Designing a minibinder for a Brevibacillus phage protein

The target was an HK97 gp10 family phage protein from Brevibacillus, or possibly one domain of it: MGQNFNNLGDLAKYLDQIVKQSLVSDVGNKVKQVMQEHIIDDVYDAYTPSAYERTGKLMREIQVNKISDGVEISPVREEDDVYIPAVIESGQGYTWVNSEIYRTKQKRPFVENTKDEIIKNNIHVESLKKGLRKAGLDVK

The starting design was a 73-residue minibinder: MSEKEKELEELNKLKPLHVHIPIIKLSKPMKKLLRKLKKNPKATRKEVMEEIEDFLQEVLKGQVVELVETEIN

Co-folded model of the target and the binder:
């Protein structure tokens, strides 16, 4: 139980704030985590410890941003003015780079697979429930 | 045009990718909640919390996930 409310207007403000706050923090961060798992699974395939640097910046450079119409989870890695997530996603590989990951011409759609896993397993809803429960709202 | 220059042209067409989770529209379920609470001003704390939880279940049903600006082939 979070707050005592003197009127229904205060209750409405509180519930609105809690839901939107949980969407940004709890849901947004969980989506980032799922995207990081897909970077490992779909991009680095059979990853070894000696390749740890390859996963560092792509995995670290994921932004969770509150925007006017929601929350946006964006991989933002750039290398030499090339937007790397789109190279990997599309399989647009290019040859003048010393990275096997960037040269490969096979699609590794880690962003689409993130979206698909979230939808399939209802992860966004379960994460929102978890955030609401942390705020004292017992949702089932 | 060199092979590198051709590749740069194709790379420059690639667009940002993100997962978008839209803002939940609360106005309808909120109006429903507030009407129920006004009709029962003597509700116990437990009964008020049950109505709030019903409101949250309606909110949860409306949650969606979008992929925005998919890659260009």
């Amino acid at each position: 139980m979070g707050q005592n409310f003197n009127n229904l207007g205060d209750l409405a403000k509180y519930l609105d704030q809690i839901v939107k706050q949980s969407l940004v923090s709890d849901v947004g961060n969980k989506v980032k985590q799922v995207m990081q798992e897909h970077i490992i699974d779909d991009v680095y395939d059979a990853y070894t410890p000696s390749a740890y640097e390859r996963t560092g910046k792509l995995m670290r450079e994921i932004q969770v941003n509150k925007i006017s119409d929601g929350v946006e989870i964006s991989p933002v890695r750039e290398e030499d003015d090339v937007y790397i997530p789109a190279v990997i996603e599309s399989g647009q590989g290019y040859t003048w780079v010393n990275s096997e990951i960037y040269r490969t011409k096979q699609k590794r759609p880690f962003v689409e697979n993130t979206k698909d896993e979230i939808i399939k397993n209802n992860i966004h809803v379960e994460s929102l429930k978890k955030g609401l429960r942390k705020a004292g709202l017992d949702v089932k | 045009m060199s092979e590198k220059e051709k590749e740069l042209e194709e790379l420059n067409k690639l667009k940002p990718l993100h997962v978008h989770i839209p803002i939940i529209k609360l106005s309808k379920p909120m109006k429903k909640l507030l009407r129920k609470l006004k009709k029962n001003p003597k509700a116990t704390r437990k009964e008020v919390m049950e109505e709030i939880e019903d409101f949250l279940q309606e909110v949860l049903k409306g949650q969606v996930v979008e992929l925005v600006e998919t890659e260009i082939n």

The site was an extended one. The binder's first helix lay against target Y94, T95 and W96, and its first strand paired with target V71 and I73. Its second and third helices covered hydrophobic target residues including L8, L15, L128 and V139, while its tail reached target V111 and H124. All structures and binding outcomes here were computed, not measured in a lab.

The mutant with L37D and F55Y was predicted to bind far less avidly than the starting design. Binder D37 still touched target L8, but Y55 lost the phenylalanine's contact with target L15. A charge beside leucine and an added hydroxyl could each have suited this greasy surface poorly.

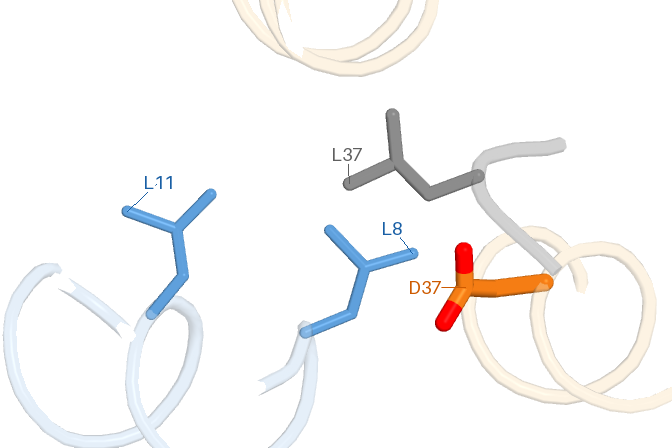
L37D near target L8 and L11, with the old side chain gray, the new one orange and target residues blue. These views use one predicted model apiece and draw its polar contacts as dashes; the text goes by what most predictions agree on, which may be fewer bonds.

Between the start and the mutant with I23P and E53I, the better predicted binder was the mutant, which became the best design so far. Proline, lacking an amide hydrogen, gave up a backbone hydrogen bond to target D69. Binder I53 removed a negative charge near target D138 and nestled against target L137, D138 and V139. Relief of repulsion was a plausible cause, though neither replacement was tested alone.

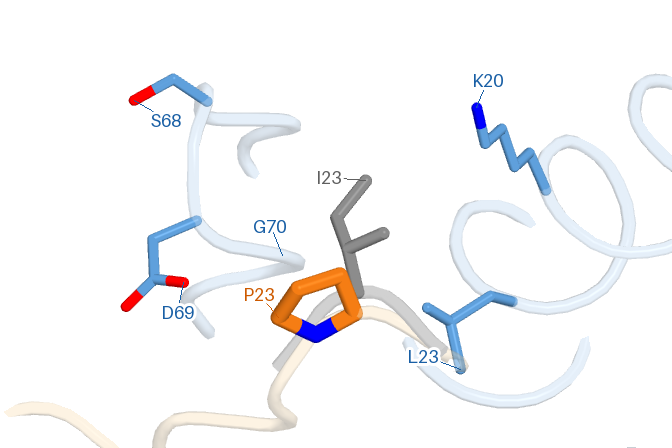
I23P beside target K20, D69 and G70.

When L11I and Q63Y were added, predicted binding was essentially unchanged, and neither was kept. Binder I11 retained target V82 and Y94 and added V87. Y63 traded a backbone hydrogen bond to target H124 and contact with V125 for packing against target L23, H124 and L128, perhaps an even exchange.

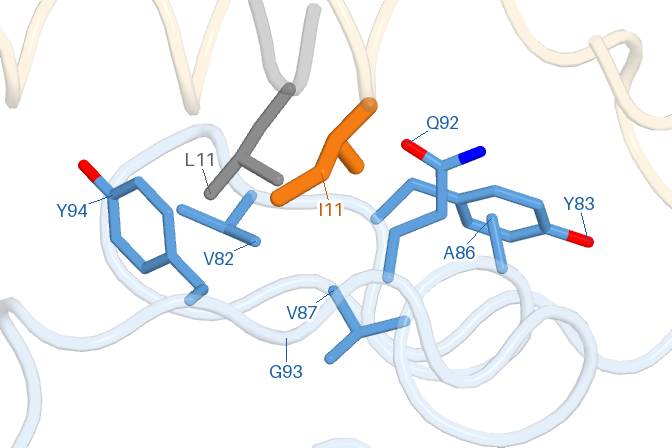
L11I among target V82, V87 and Y94.

E7K with L14N likely made the binder neither tighter nor looser, and both were dropped. Binder E7 had hydrogen-bonded to target T95 and W96, and L14 had rested on target A86, V87 and Q92. Neither new residue found a lasting partner, suggesting that these contacts were dispensable.

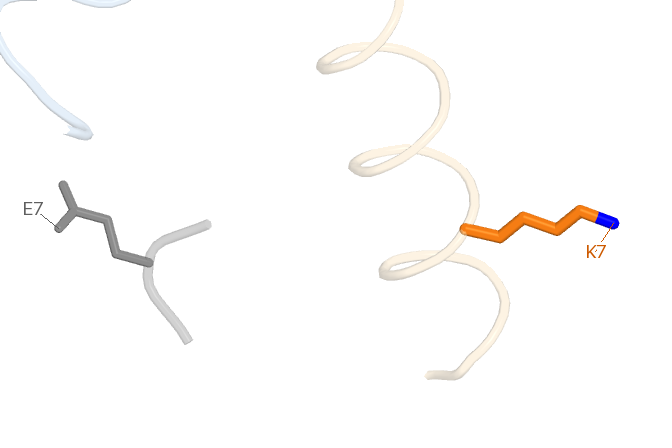
E7K, with the old binder laid onto the new pose and no target residue near enough to draw.

The mutant with H20F and L37F was expected to bind less avidly than the best design so far. Binder F20 lay along target G70, V71 and E72 but lost histidine's hydrogen bond to the target D69 backbone. F37 only grazed target L8, where leucine had packed. Either loss could have mattered.

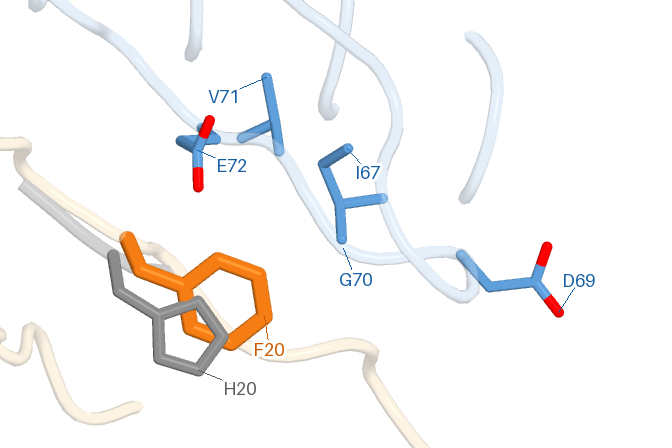
H20F beside target D69, G70, V71 and E72.

Against the mutant with E3N and A43V, the best design so far remained the better predicted binder. Neither position touched the target consistently, before or after. Contacts faded elsewhere, including binder L37 with target L8, but nothing at the replaced positions explained the decline.

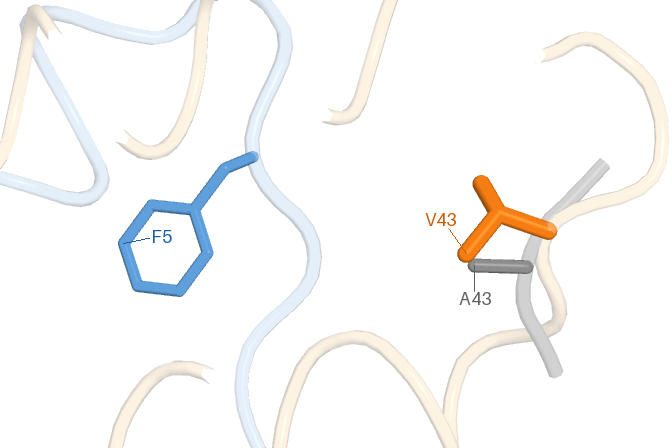
A43V near target F5.

When V19R and I24M were introduced, modelled binding weakened and the pose shifted. Binder V19 had touched target V31 and paired with the backbone of I73, whereas arginine merely brushed target V111 and E112. Binder position 24 moved from target V19 and L23 to V31, I73 and H124, and paired with target V71. The cost of burying arginine may have driven the rearrangement.

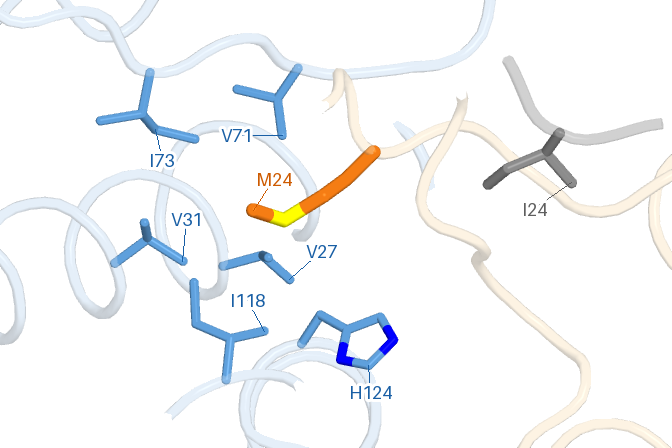
I24M near target V31, V71, I73 and H124, with the old binder laid onto the new pose.

K42L with F55Y likely made the binder looser. Binder position 42 had no stable target contact either way, while Y55 kept only a glancing touch on target L15. As in the earlier F55Y mutant, phenylalanine seemed the better fit, although K42L could have contributed.

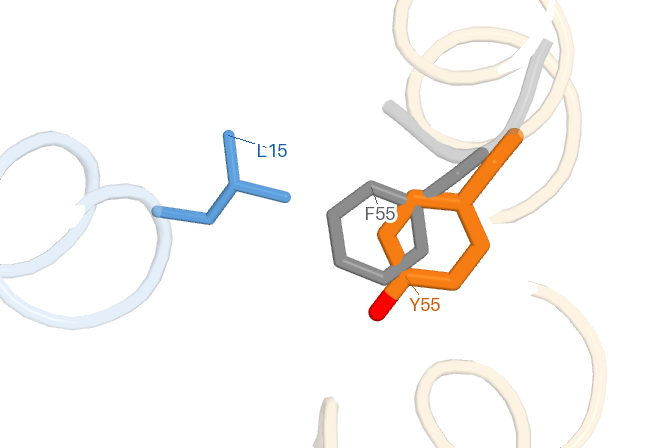
F55Y beside target L15.

The mutant with E7K and L37K was predicted to bind far less avidly than the best design so far. Binder K7 lost the hydrogen bonds to target T95 and W96 but found the G93 backbone, and K37 let go of target L8. Since E7K had been tolerated in another pairing, suspicion fell on the loss of leucine.

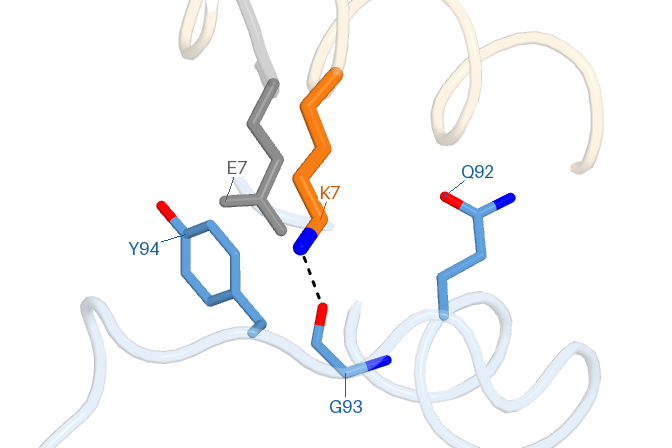
E7K near target Q92, G93 and Y94, with the old binder laid onto the new pose.

Between the mutant with L11I and L60K and the best design so far, the latter was much the better predicted binder. Binder L60 had sat among target V125, L128, K129, L132 and V139, and lysine held none of them. The pose shifted, taking binder I11 to target A86, V87 and Q92. L11I had seemed harmless earlier, so charge in a hydrophobic pocket was the likelier cause.

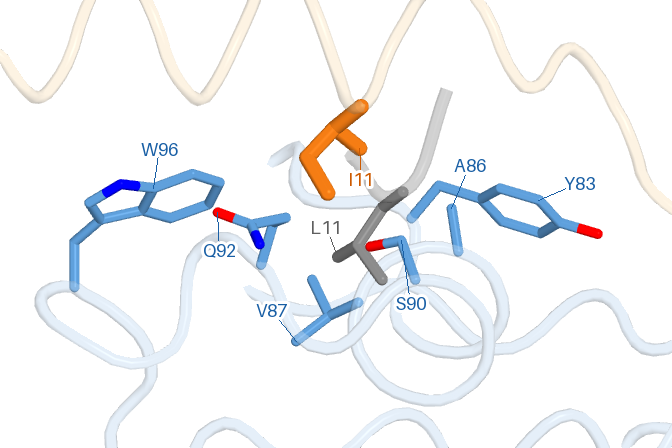
L11I near target A86, V87 and Q92, with the old binder laid onto the new pose.

When H20N and Q63L were introduced, predicted binding improved, and this mutant became the best design so far. Binder N20 hydrogen-bonded to target E72 instead of D69. L63 gave up a backbone hydrogen bond to target H124 but packed against H124, V125 and L128, and binder I24 gained backbone pairing with target D69. A polar partner on the strand and fuller hydrophobic cover on the target helix may both have helped.

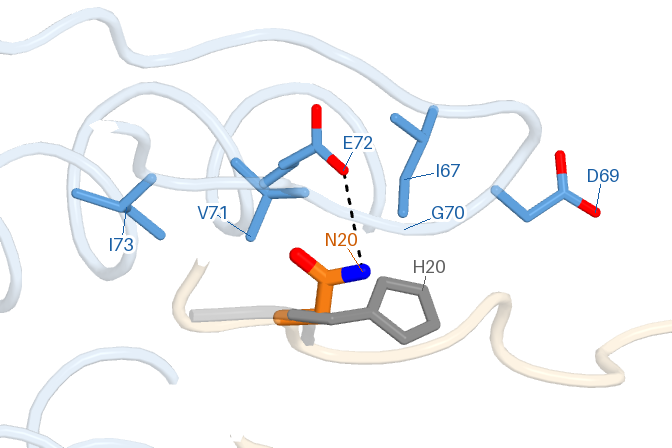
H20N beside target D69, V71 and E72.

K38E with L67K likely left the binder neither tighter nor looser, and neither was carried forward. Binder position 38 touched target L8 with either charge. K67 kept leucine's contacts with target V111 and E112 and added salt bridges to E89 and E112, which perhaps only repaid the cost of shedding water.

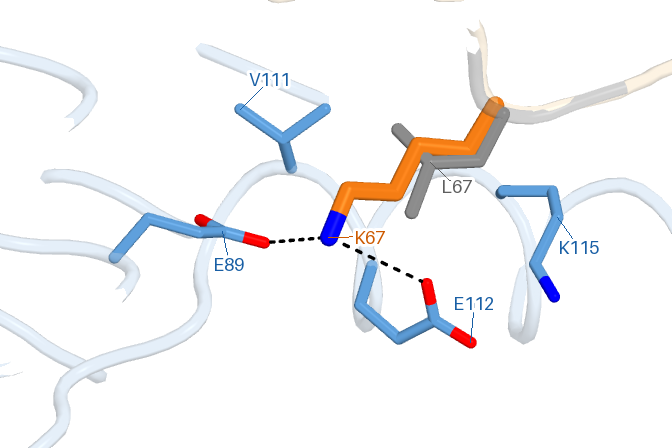
L67K among target E89, V111, E112 and K115.

The mutant with L17P and Q57E was expected to bind about as avidly as the best design so far, and was set aside. Binder P17 lost a backbone hydrogen bond to target Y83 but kept A86, E89 and V111 and added P85. E57 settled against target V139 and K140, which glutamine had only skimmed, and hydrogen-bonded to the K140 backbone. Gains and losses may have cancelled.

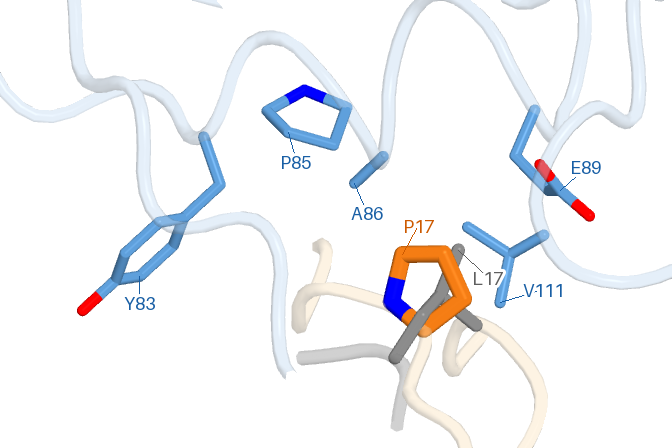
L17P among target Y83, P85, A86, E89 and V111.

Of the best design so far and the mutant with L17P and K38E, neither was the clearly better predicted binder, so the design stood. Proline made the same exchange of target Y83 for P85, and binder E38 stayed on target L8. This supported reading both replacements as roughly neutral.

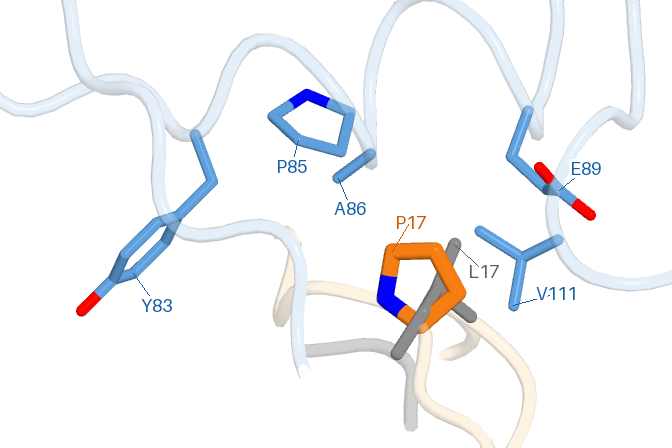
L17P beside target Y83, P85 and A86.

When L11I and V19Y were introduced, computed binding weakened. Binder I11 swapped target Q92 for V87. Y19 kept valine's contacts, reached target M35 and T114, and hydrogen-bonded to the backbones of V111 and K115. However, binder L17 lost target A86, and binder N20 lost target E72. The bulky ring may have gained its contacts at its neighbours' expense.

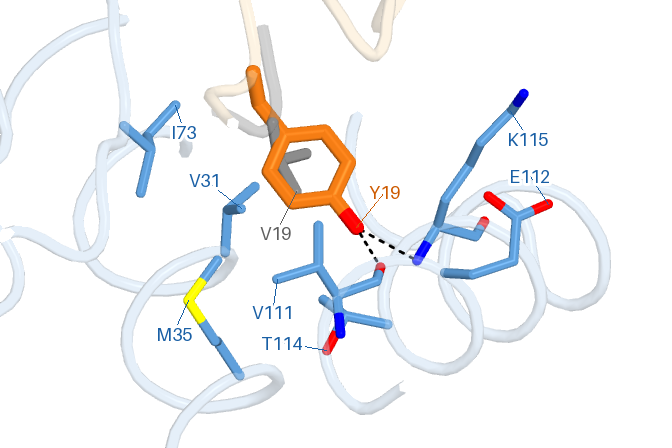
V19Y among target V31, M35, I73, V111 and K115.

P22A with E66V likely made binding neither tighter nor looser, and the pair was not kept. Binder A22 met target D69, where proline had grazed G70, and V66 lost glutamate's faint touch on target K115. Both positions appeared peripheral.

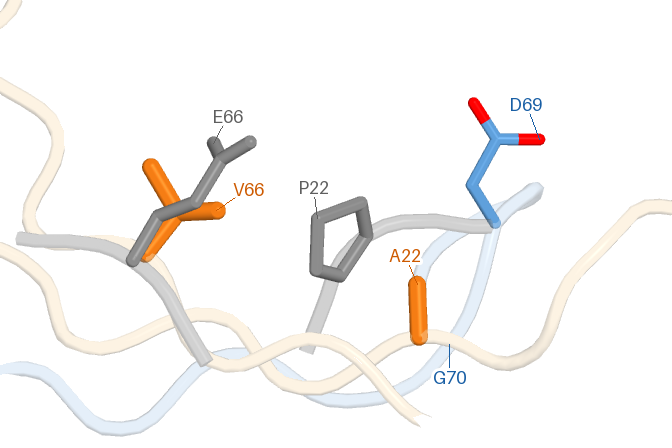
P22A and E66V, shown with target D69 and G70.

The overall best design carried I23P, E53I, H20N and Q63L, and was predicted to bind far better than the start, with a confidently modelled interface: MSEKEKELEELNKLKPLHVNIPPIKLSKPMKKLLRKLKKNPKATRKEVMEEIIDFLQEVLKGLVVELVETEIN

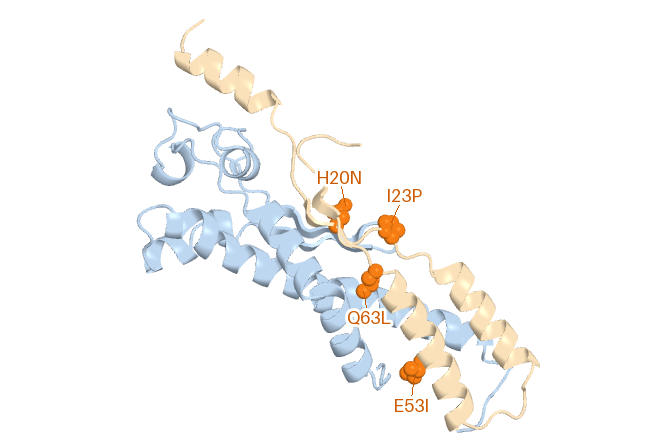
The final complex, with the target pale blue, the binder pale orange and side chains that differ from the start as orange spheres.

For this target, the predictions favored a paired strand flanked by hydrophobic anchors. On the binder, that meant compact V19 against target V31, L37 against target L8, F55 against target L15, and L60 in the pocket around target L128. They also favored nonpolar I53 near target D138 together with P23, and polar N20 facing target E72 together with aliphatic L63, though these gains were seen only in pairs.

The replacements tried at binder positions 7, 11, 14, 17, 22, 38, 57, 66 and 67 appeared tolerable but offered no evident gain. The things to avoid, as far as paired replacements could show, were charge at binder positions 19, 37 and 60, bulky aromatic rings at 19, 20 and 37, and tyrosine at 55. Extra hydrogen bonds and salt bridges did not reliably improve predicted binding, while losing a hydrophobic anchor repeatedly went with a decline.